User: The target is a cupin domain-containing protein from Actinomycetes.

Target sequence: MYTVAQTGEDGPAAAVMHYLPGAKAPSHLHPGFELIYALSGELETDDGVYAAGSLLVMPPNSVHAPRSPKGCVGLVVWERPVQVV

Starting nanobody, numbered sequentially along the chain: QVQLVESGGGSVQAGGSLRLSCAASGSTFGIFTMGWFRQAPGKEREGVAALIIPFRSTYYANSVKGRFTVSLDNAKNTVYLQMNSLKPEDTALYYCAASLLPGTGSLKESYYQYWGQGTQVTVSA

Computed backbone of the complex, before any changes:
């Protein structure tokens, strides 16, 4: 368990994400921006498959449920905590 | 795989204190929320406390606010639940849980992907 950076309870915060093969995150709402920079492997969303070198930017009020059938590592920055929907 | 092992349960008289521990092992780099749940005999399991790791924010059920405190020892990959001013109604099997998400709604069971086996807490009058 770890975080890369923290500024307070409401954000922003950053961490390295490691999704094992087959990982699925529950559907969630982004009250602020979320940035995901893929470092290895692939991240899948309804919008596509994002391999190493991809930057995903999730705008405020967006919803997604990312998954990673092959596993991935990424850098994630959250402006605000997410909300399960 | 992520493994969660609870410890620190036991019997105590009302007004007493216990500290539960949850040691996490395995691939923990994607774990962003740790939660505590409890199930009393004949009741549904309920969320008790949660710690949102990247934001250092905590959430508590109304029934335990001011008495229970969740905390993290990141060096040991261990989360704690300090339970003070215990009441007989706190008697339950206590479970540790872990989630891939750092967010609100963290007292709901559906938020969590990994679960421990539970540790018993018994509070006598």
């Amino acid at each position: 368990m770890y975080t890369v950076a923290q500024t307070g309870e409401d954000g922003p915060a950053a961490a390295v994400m490691h999704y094992l093969p087959g990982a699925k995150a529950p559907s969630h709402l982004h009250p602020g921006f979320e940035l995901i920079y893929a470092l290895s492997g692939e991240l899948e969303t309804d919008d596509g498959v994002y391999a190493a070198g991809s930057l995903l930017v999730m705008p405020p009020n967006s919803v997604h449920a990312p998954r990673s059938p092959k596993g991935c590592v990424g850098l994630v920055v959250w402006e605000r905590p997410v909300q399960v929907v | 795989q992520v493994q969660l092992v609870e410890s620190g349960g036991g019997s105590v008289q009302a007004g007493g204190s216990l500290r539960l521990s949850c040691a996490a092992s395995g691939s923990t780099f994607g774990i962003f929320t740790m939660g505590w749940f409890r199930q009393a005999p004949g009741k549904e399991r309920e969320g008790v406390a949660a710690l949102i790791i990247p934001f250092r924010s905590t959430y508590y059920a109304n029934s335990v606010k001011g008495r229970f405190t969740v905390s993290l020892d990141n060096a040991k990959n261990t989360v704690y639940l300090q339970m003070n001013s215990l009441k007989p109604e706190d008697t339950a099997l206590y479970y540790c849980a872990a989630s891939l998400l750092p967010g609100t709604g963290s007292l709901k069971e559906s938020y969590y992907q990994y679960w421990g086996q539970g540790t018993q807490v018994t509070v006598s009058a």

Reply: All structures and binding outcomes here are computer predictions, not measurements.

User: The first round changes the nanobody's serine 27 to glycine and serine 57 to lysine. What happens?

Reply: The pair is predicted to bind more tightly and becomes the running best. In CDR1, Ser27 rests against the target's Leu20, while glycine only grazes His18 and Leu20. In CDR2, Ser57 lies against the target's Glu9, whereas lysine forms a salt bridge with Asp10. Positive charge plausibly suits that acidic loop, though neither edit is tested alone.

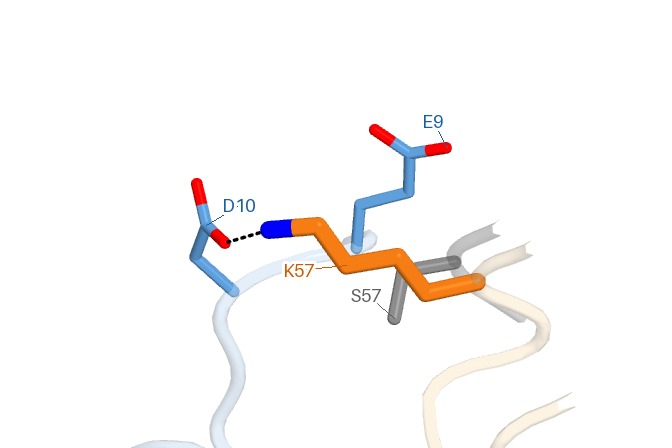
Serine 57 to lysine beside Glu9 and Asp10, with the old side chain gray, the new one orange and target residues blue. Here and below, any dashes link polar atoms that lie close in one sampled model; only those that persist from model to model count as bonds in the text.

User: What about phenylalanine 29 to serine?

Reply: This is predicted to be strongly deleterious and is dropped. CDR1's Phe29 sits against the target's Tyr2, but with serine no reliable binding arrangement emerges. A small polar group probably cannot replace the ring's hydrophobic surface.

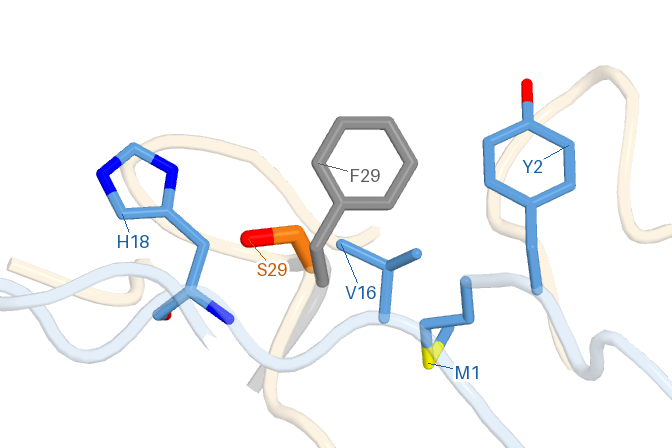
Phenylalanine 29 to serine, overlaid on the earlier pose, near target Met1, Tyr2, Val16 and His18.

User: And phenylalanine 29 to serine with proline 102 to isoleucine?

Reply: Predicted binding is much weaker, so neither is kept. CDR3's Pro102 normally meets the target's Trp78 and hydrogen-bonds to Val82, backbone to backbone. The variant's placement is uncertain, and since Ser29 alone has that effect, isoleucine cannot be judged.

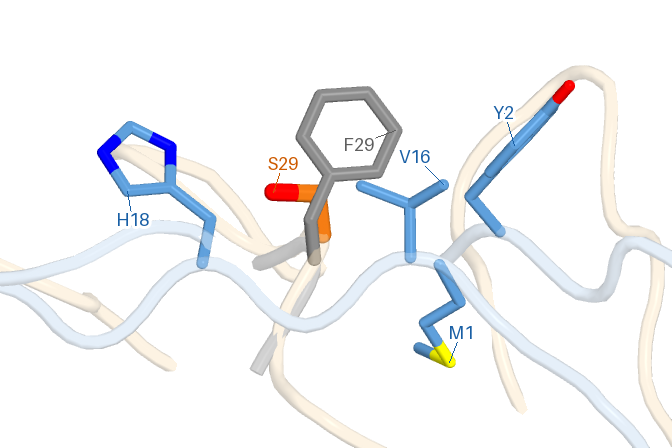
Phenylalanine 29 to serine near target Met1, Tyr2, Val16 and His18.

User: How does leucine 100 to phenylalanine fare?

Reply: It is predicted to bind more weakly and is set aside. This CDR3 leucine touches the target's Tyr19 and Ala25. Phenylalanine keeps Tyr19 but trades Ala25 for Ala23 and Lys24, suggesting that a flat ring fits less well.

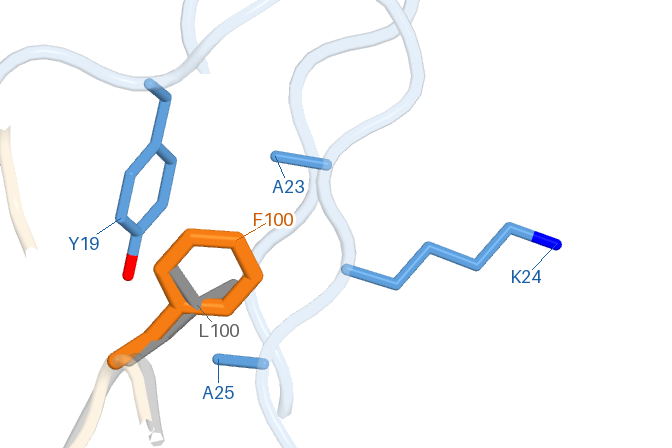
Leucine 100 to phenylalanine among target Tyr19, Ala23, Lys24 and Ala25.

User: What do glycine 30 to serine and glycine 103 to serine do?

Reply: Together they are predicted to be beneficial, giving a new running best. CDR1's Gly30 already has a backbone hydrogen bond with the target's His18. Serine keeps it, adds bonds to the backbone of Val16 and His18, and nestles against Met17 and His18. In CDR3, Ser103 contacts the target's Val82, which glycine only brushes.

The nanobody's Thr28, Phe29 and Thr104 also gain contact with His18, Leu20 and Pro81, respectively. A small hydroxyl seems suited to exposed strand backbone, but the serines' contributions cannot be separated.

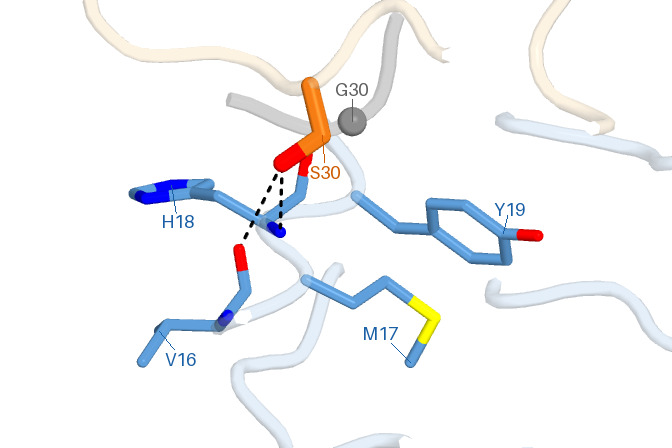
Glycine 30 to serine alongside target Val16, Met17, His18 and Tyr19.

User: What about glycine 105 to arginine?

Reply: The edit is predicted to be neutral and is not kept. Neither residue at this CDR3 position holds a lasting target contact, although the nanobody's Leu100 gains a backbone hydrogen bond to Tyr19.

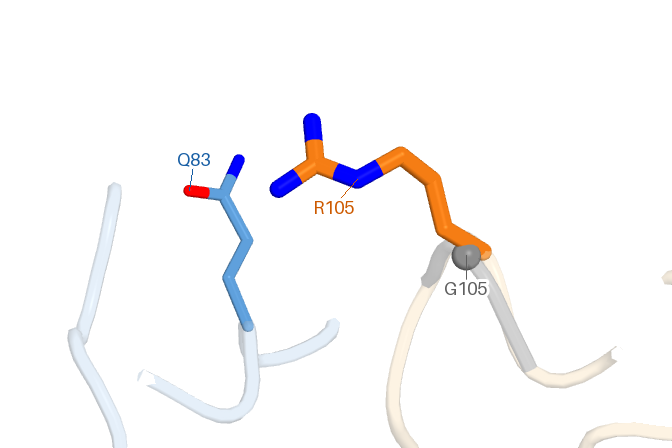
Glycine 105 to arginine, shown with target Gln83.

User: And phenylalanine 55 to leucine with threonine 104 to serine?

Reply: This design is predicted to bind far more weakly and is discarded. CDR2's Phe55 lies against the target's Asp10 through Ala13, plus Trp78, Arg80 and Pro81. The nanobody shifts, leaving leucine against Gln6, Thr7 and Gly8. Ser104 loses threonine's hydrogen bonds to Val82 and scarcely reaches Pro81, and CDR1 gives up contacts with His18 and Leu20. The ring may anchor the pose, but either edit could be responsible.

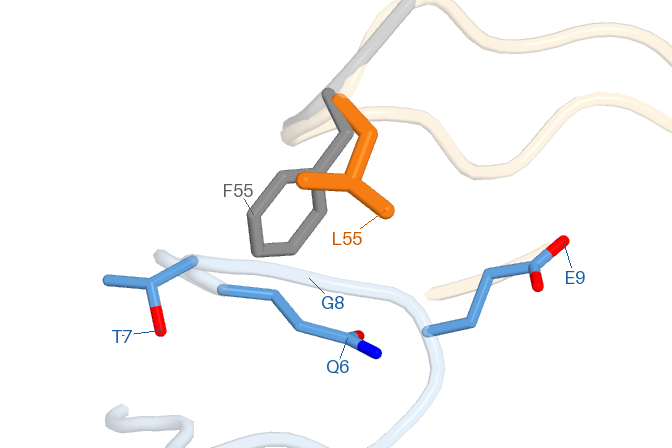
Phenylalanine 55 to leucine, with the old binder overlaid on the new pose, near target Gln6 through Glu9.

User: Next, phenylalanine 55 to valine and proline 102 to glutamate?

Reply: The pair is predicted to be highly deleterious and is dropped. No dependable pose remains to inspect. Both original residues touch the target's Trp78, so shrinking one and charging the other may spoil a shared hydrophobic patch.

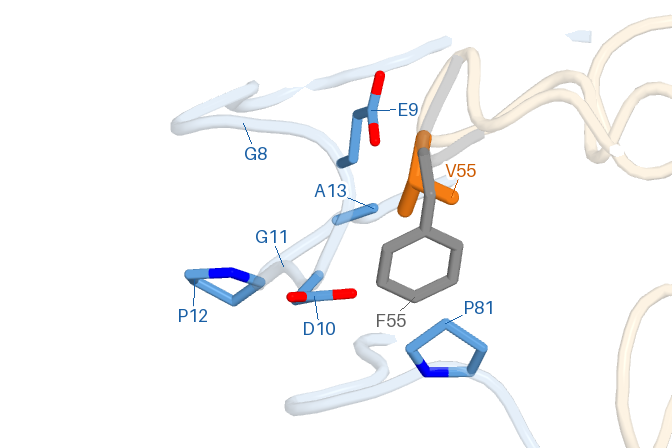
Phenylalanine 55 to valine, overlaid on the earlier pose, near target Gly8 through Ala13 and Pro81.

User: How about threonine 28 to aspartate?

Reply: Weaker binding is predicted, so threonine stays. Aspartate still touches the target's His18 but loses the backbone hydrogen bond to it. The nanobody's Ile31 gains Met17, Tyr19 and Trp78, while Phe29 loses Leu20, and Ser30 loses Met17 and its backbone pairing with His18. The charge may unsettle CDR1's alignment along this strand.

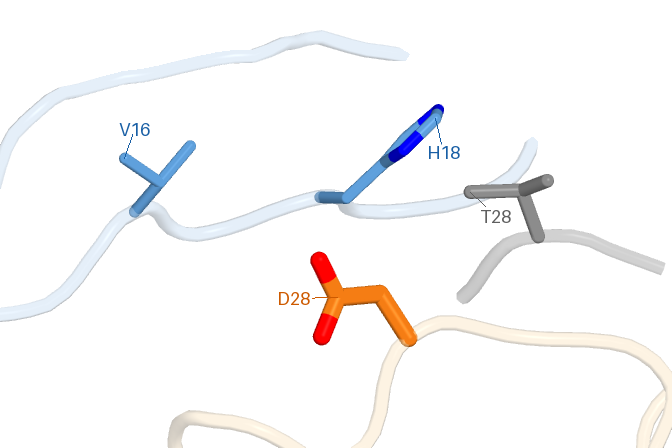
Threonine 28 to aspartate, with the old binder overlaid on the new pose, near target Val16 and His18.

User: What follows from phenylalanine 55 to glutamine and serine 103 to phenylalanine?

Reply: The variant is predicted to bind much more weakly and is not kept. The model cannot place it with confidence. Polar glutamine may be a poor substitute for the ring, or Phe103 may crowd the target's Val82.

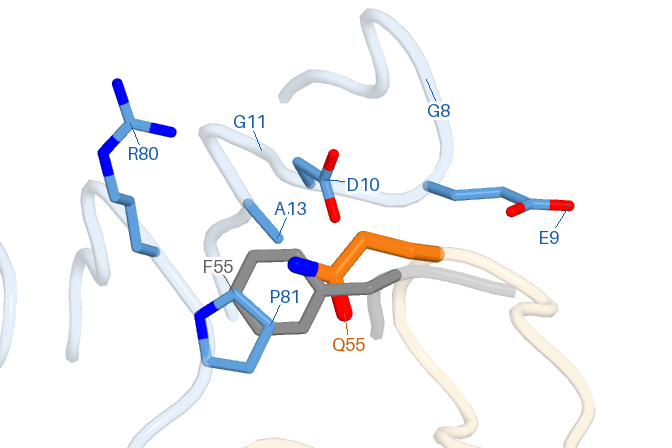
Phenylalanine 55 to glutamine, overlaid on the earlier pose, near target Gly8 through Gly11, Ala13, Arg80 and Pro81.

User: And proline 54 to methionine?

Reply: That is predicted to be severely deleterious, so proline remains. Pro54 sits against the target's Trp78, while methionine yields no trustworthy pose. Proline's rigidity may shape CDR2 and position neighbouring Phe55.

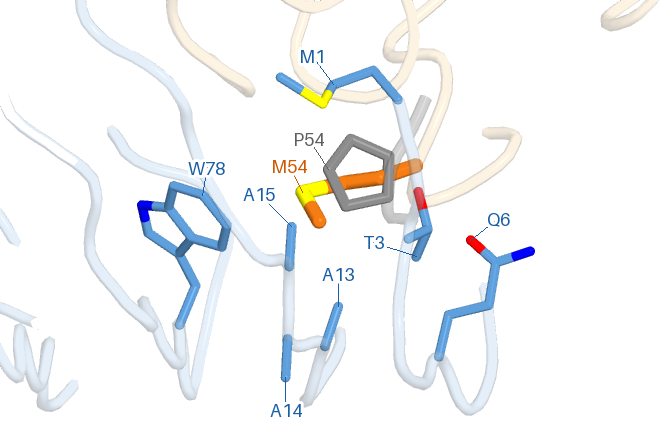
Proline 54 to methionine near target Met1, Thr3, Gln6, Ala13 through Ala15 and Trp78.

User: What does tyrosine 111 to leucine do?

Reply: It is predicted to bind more tightly and becomes the running best. Both residues at this CDR3 position contact the target's Val84. With leucine, the nanobody's Ser103 gains hydrogen bonds to the backbone of Val82 and Val84, though Thr104 loses Pro81. The smaller side chain may let the target's tail settle against CDR3.

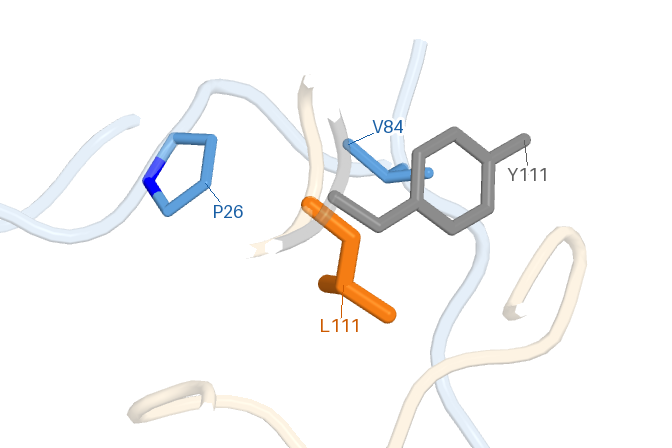
Tyrosine 111 to leucine beside target Pro26 and Val84.

User: What about glycine 105 to arginine on this design?

Reply: Here it is predicted to be beneficial and joins the running best. Glycine just skims the target's Val84, whereas arginine lies along Gln83 and hydrogen-bonds to Val84's backbone. The same edit is neutral with Tyr111, so Leu111 may bring the tail within reach.

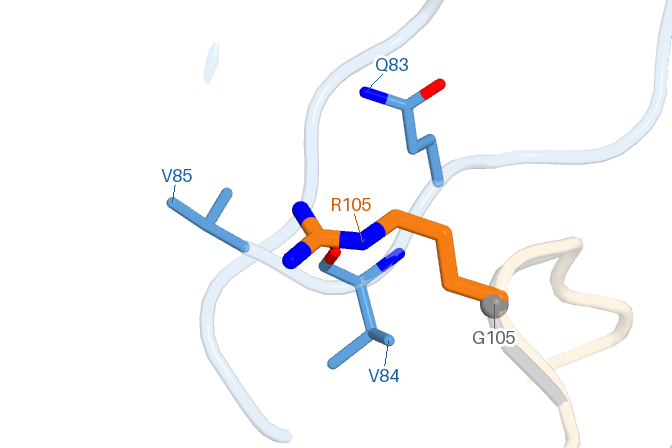
Glycine 105 to arginine beside target Gln83, Val84 and Val85.

User: And lysine 57 to asparagine with arginine 105 to lysine?

Reply: Predicted binding is about the same, so the running best stands. Asn57 keeps the target's Glu9 but loses the Asp10 salt bridge. Lys105 keeps Gln83 but loses the bond to Val84. Neither lost interaction appears essential.

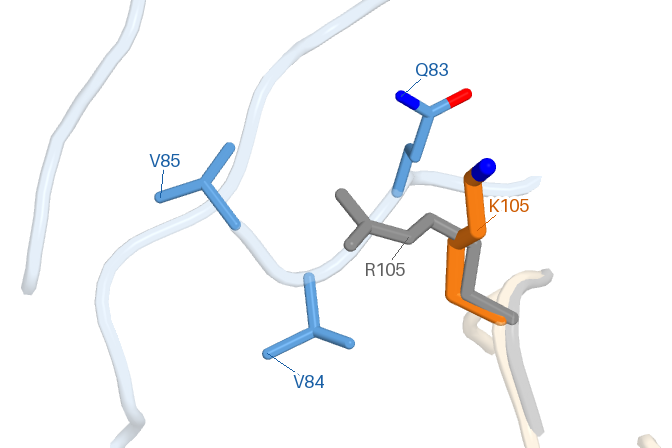
Arginine 105 to lysine beside target Gln83, Val84 and Val85.

User: How does leucine 111 to phenylalanine fare?

Reply: It is predicted to bind far more weakly and is dropped. The ring still touches the target's Val84, but the nanobody's Ser103 loses its bonds to Val82 and Val84, and Arg105 loses Gln83. As with tyrosine, aromatic bulk seems to hold the tail away.

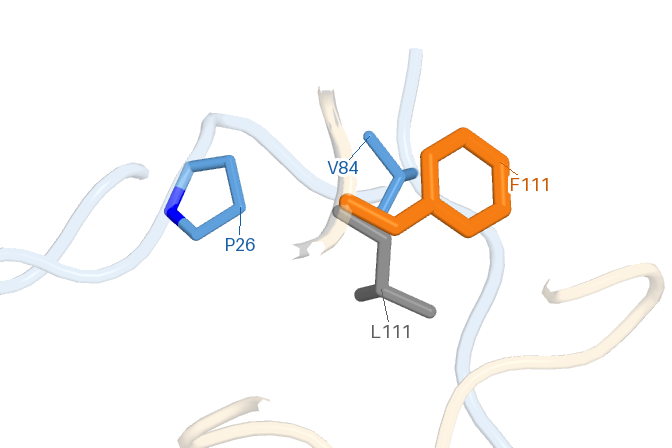
Leucine 111 to phenylalanine beside target Pro26 and Val84.

User: What about lysine 57 to serine and leucine 111 to tyrosine?

Reply: These reversions are predicted to be strongly deleterious and are not kept. Ser57 replaces the Asp10 salt bridge with a hydrogen bond to the target's Glu9 backbone. Tyr111 keeps Val84, but the nanobody's Ser103 loses its bond to Val82, and Leu100 loses Ala23 and its bond to Tyr19. Earlier rounds point toward tyrosine, though serine may contribute.

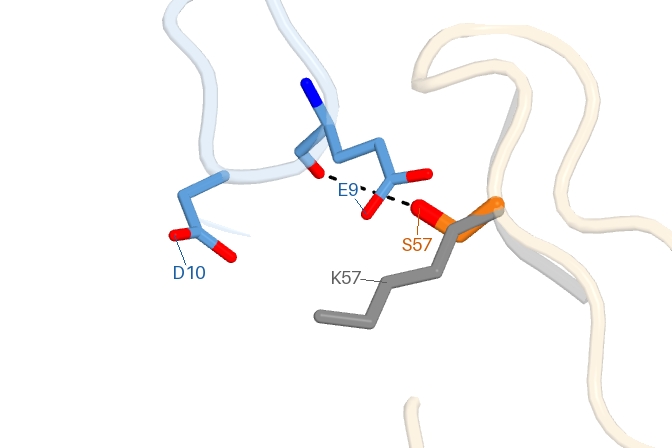
Lysine 57 to serine beside target Glu9 and Asp10.

User: Which design is best overall, and what does this target want?

Reply: The best carries Gly27, Ser30, Lys57, Ser103, Arg105 and Leu111. It is predicted to bind far more tightly than the start, with a confidently modelled interface.

Its sequence: QVQLVESGGGSVQAGGSLRLSCAASGGTFSIFTMGWFRQAPGKEREGVAALIIPFRKTYYANSVKGRFTVSLDNAKNTVYLQMNSLKPEDTALYYCAASLLPSTRSLKESLYQYWGQGTQVTVSA

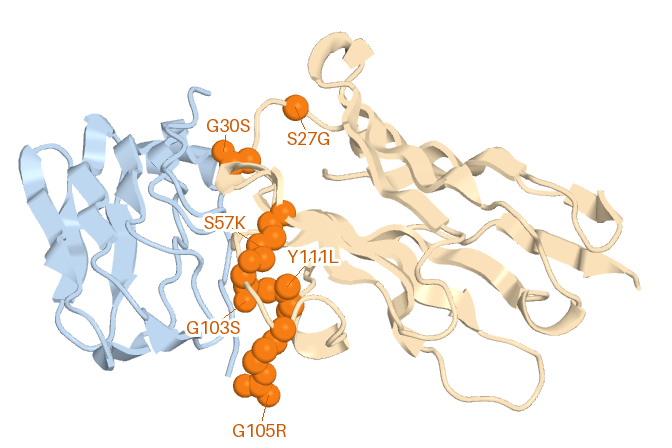
The final complex, with the target pale blue, the nanobody pale orange and side chains differing from the start as orange spheres.

The predictions favor hydrophobic cover of the target's Trp78 region by the nanobody's Phe32, Pro54, Phe55 and Pro102, although Phe32 is never varied and the last two change only in pairs. Along the target's Val16 to Leu20, they favor Thr28, aromatic Phe29 and a small hydrogen-bonding Ser30, with Leu100 against Tyr19.

At the target's tail, Val82 to Val84, they favor backbone hydrogen bonding by Pro102, Ser103 and Thr104, supported by compact Leu111 and a long basic residue at 105. Lys57 complements the acidic Glu9 and Asp10, though its charge seems dispensable.

They disfavor aromatic rings at 100 and 111, aspartate at 28, serine at 29, methionine at 54 and, less certainly, losing the ring at 55.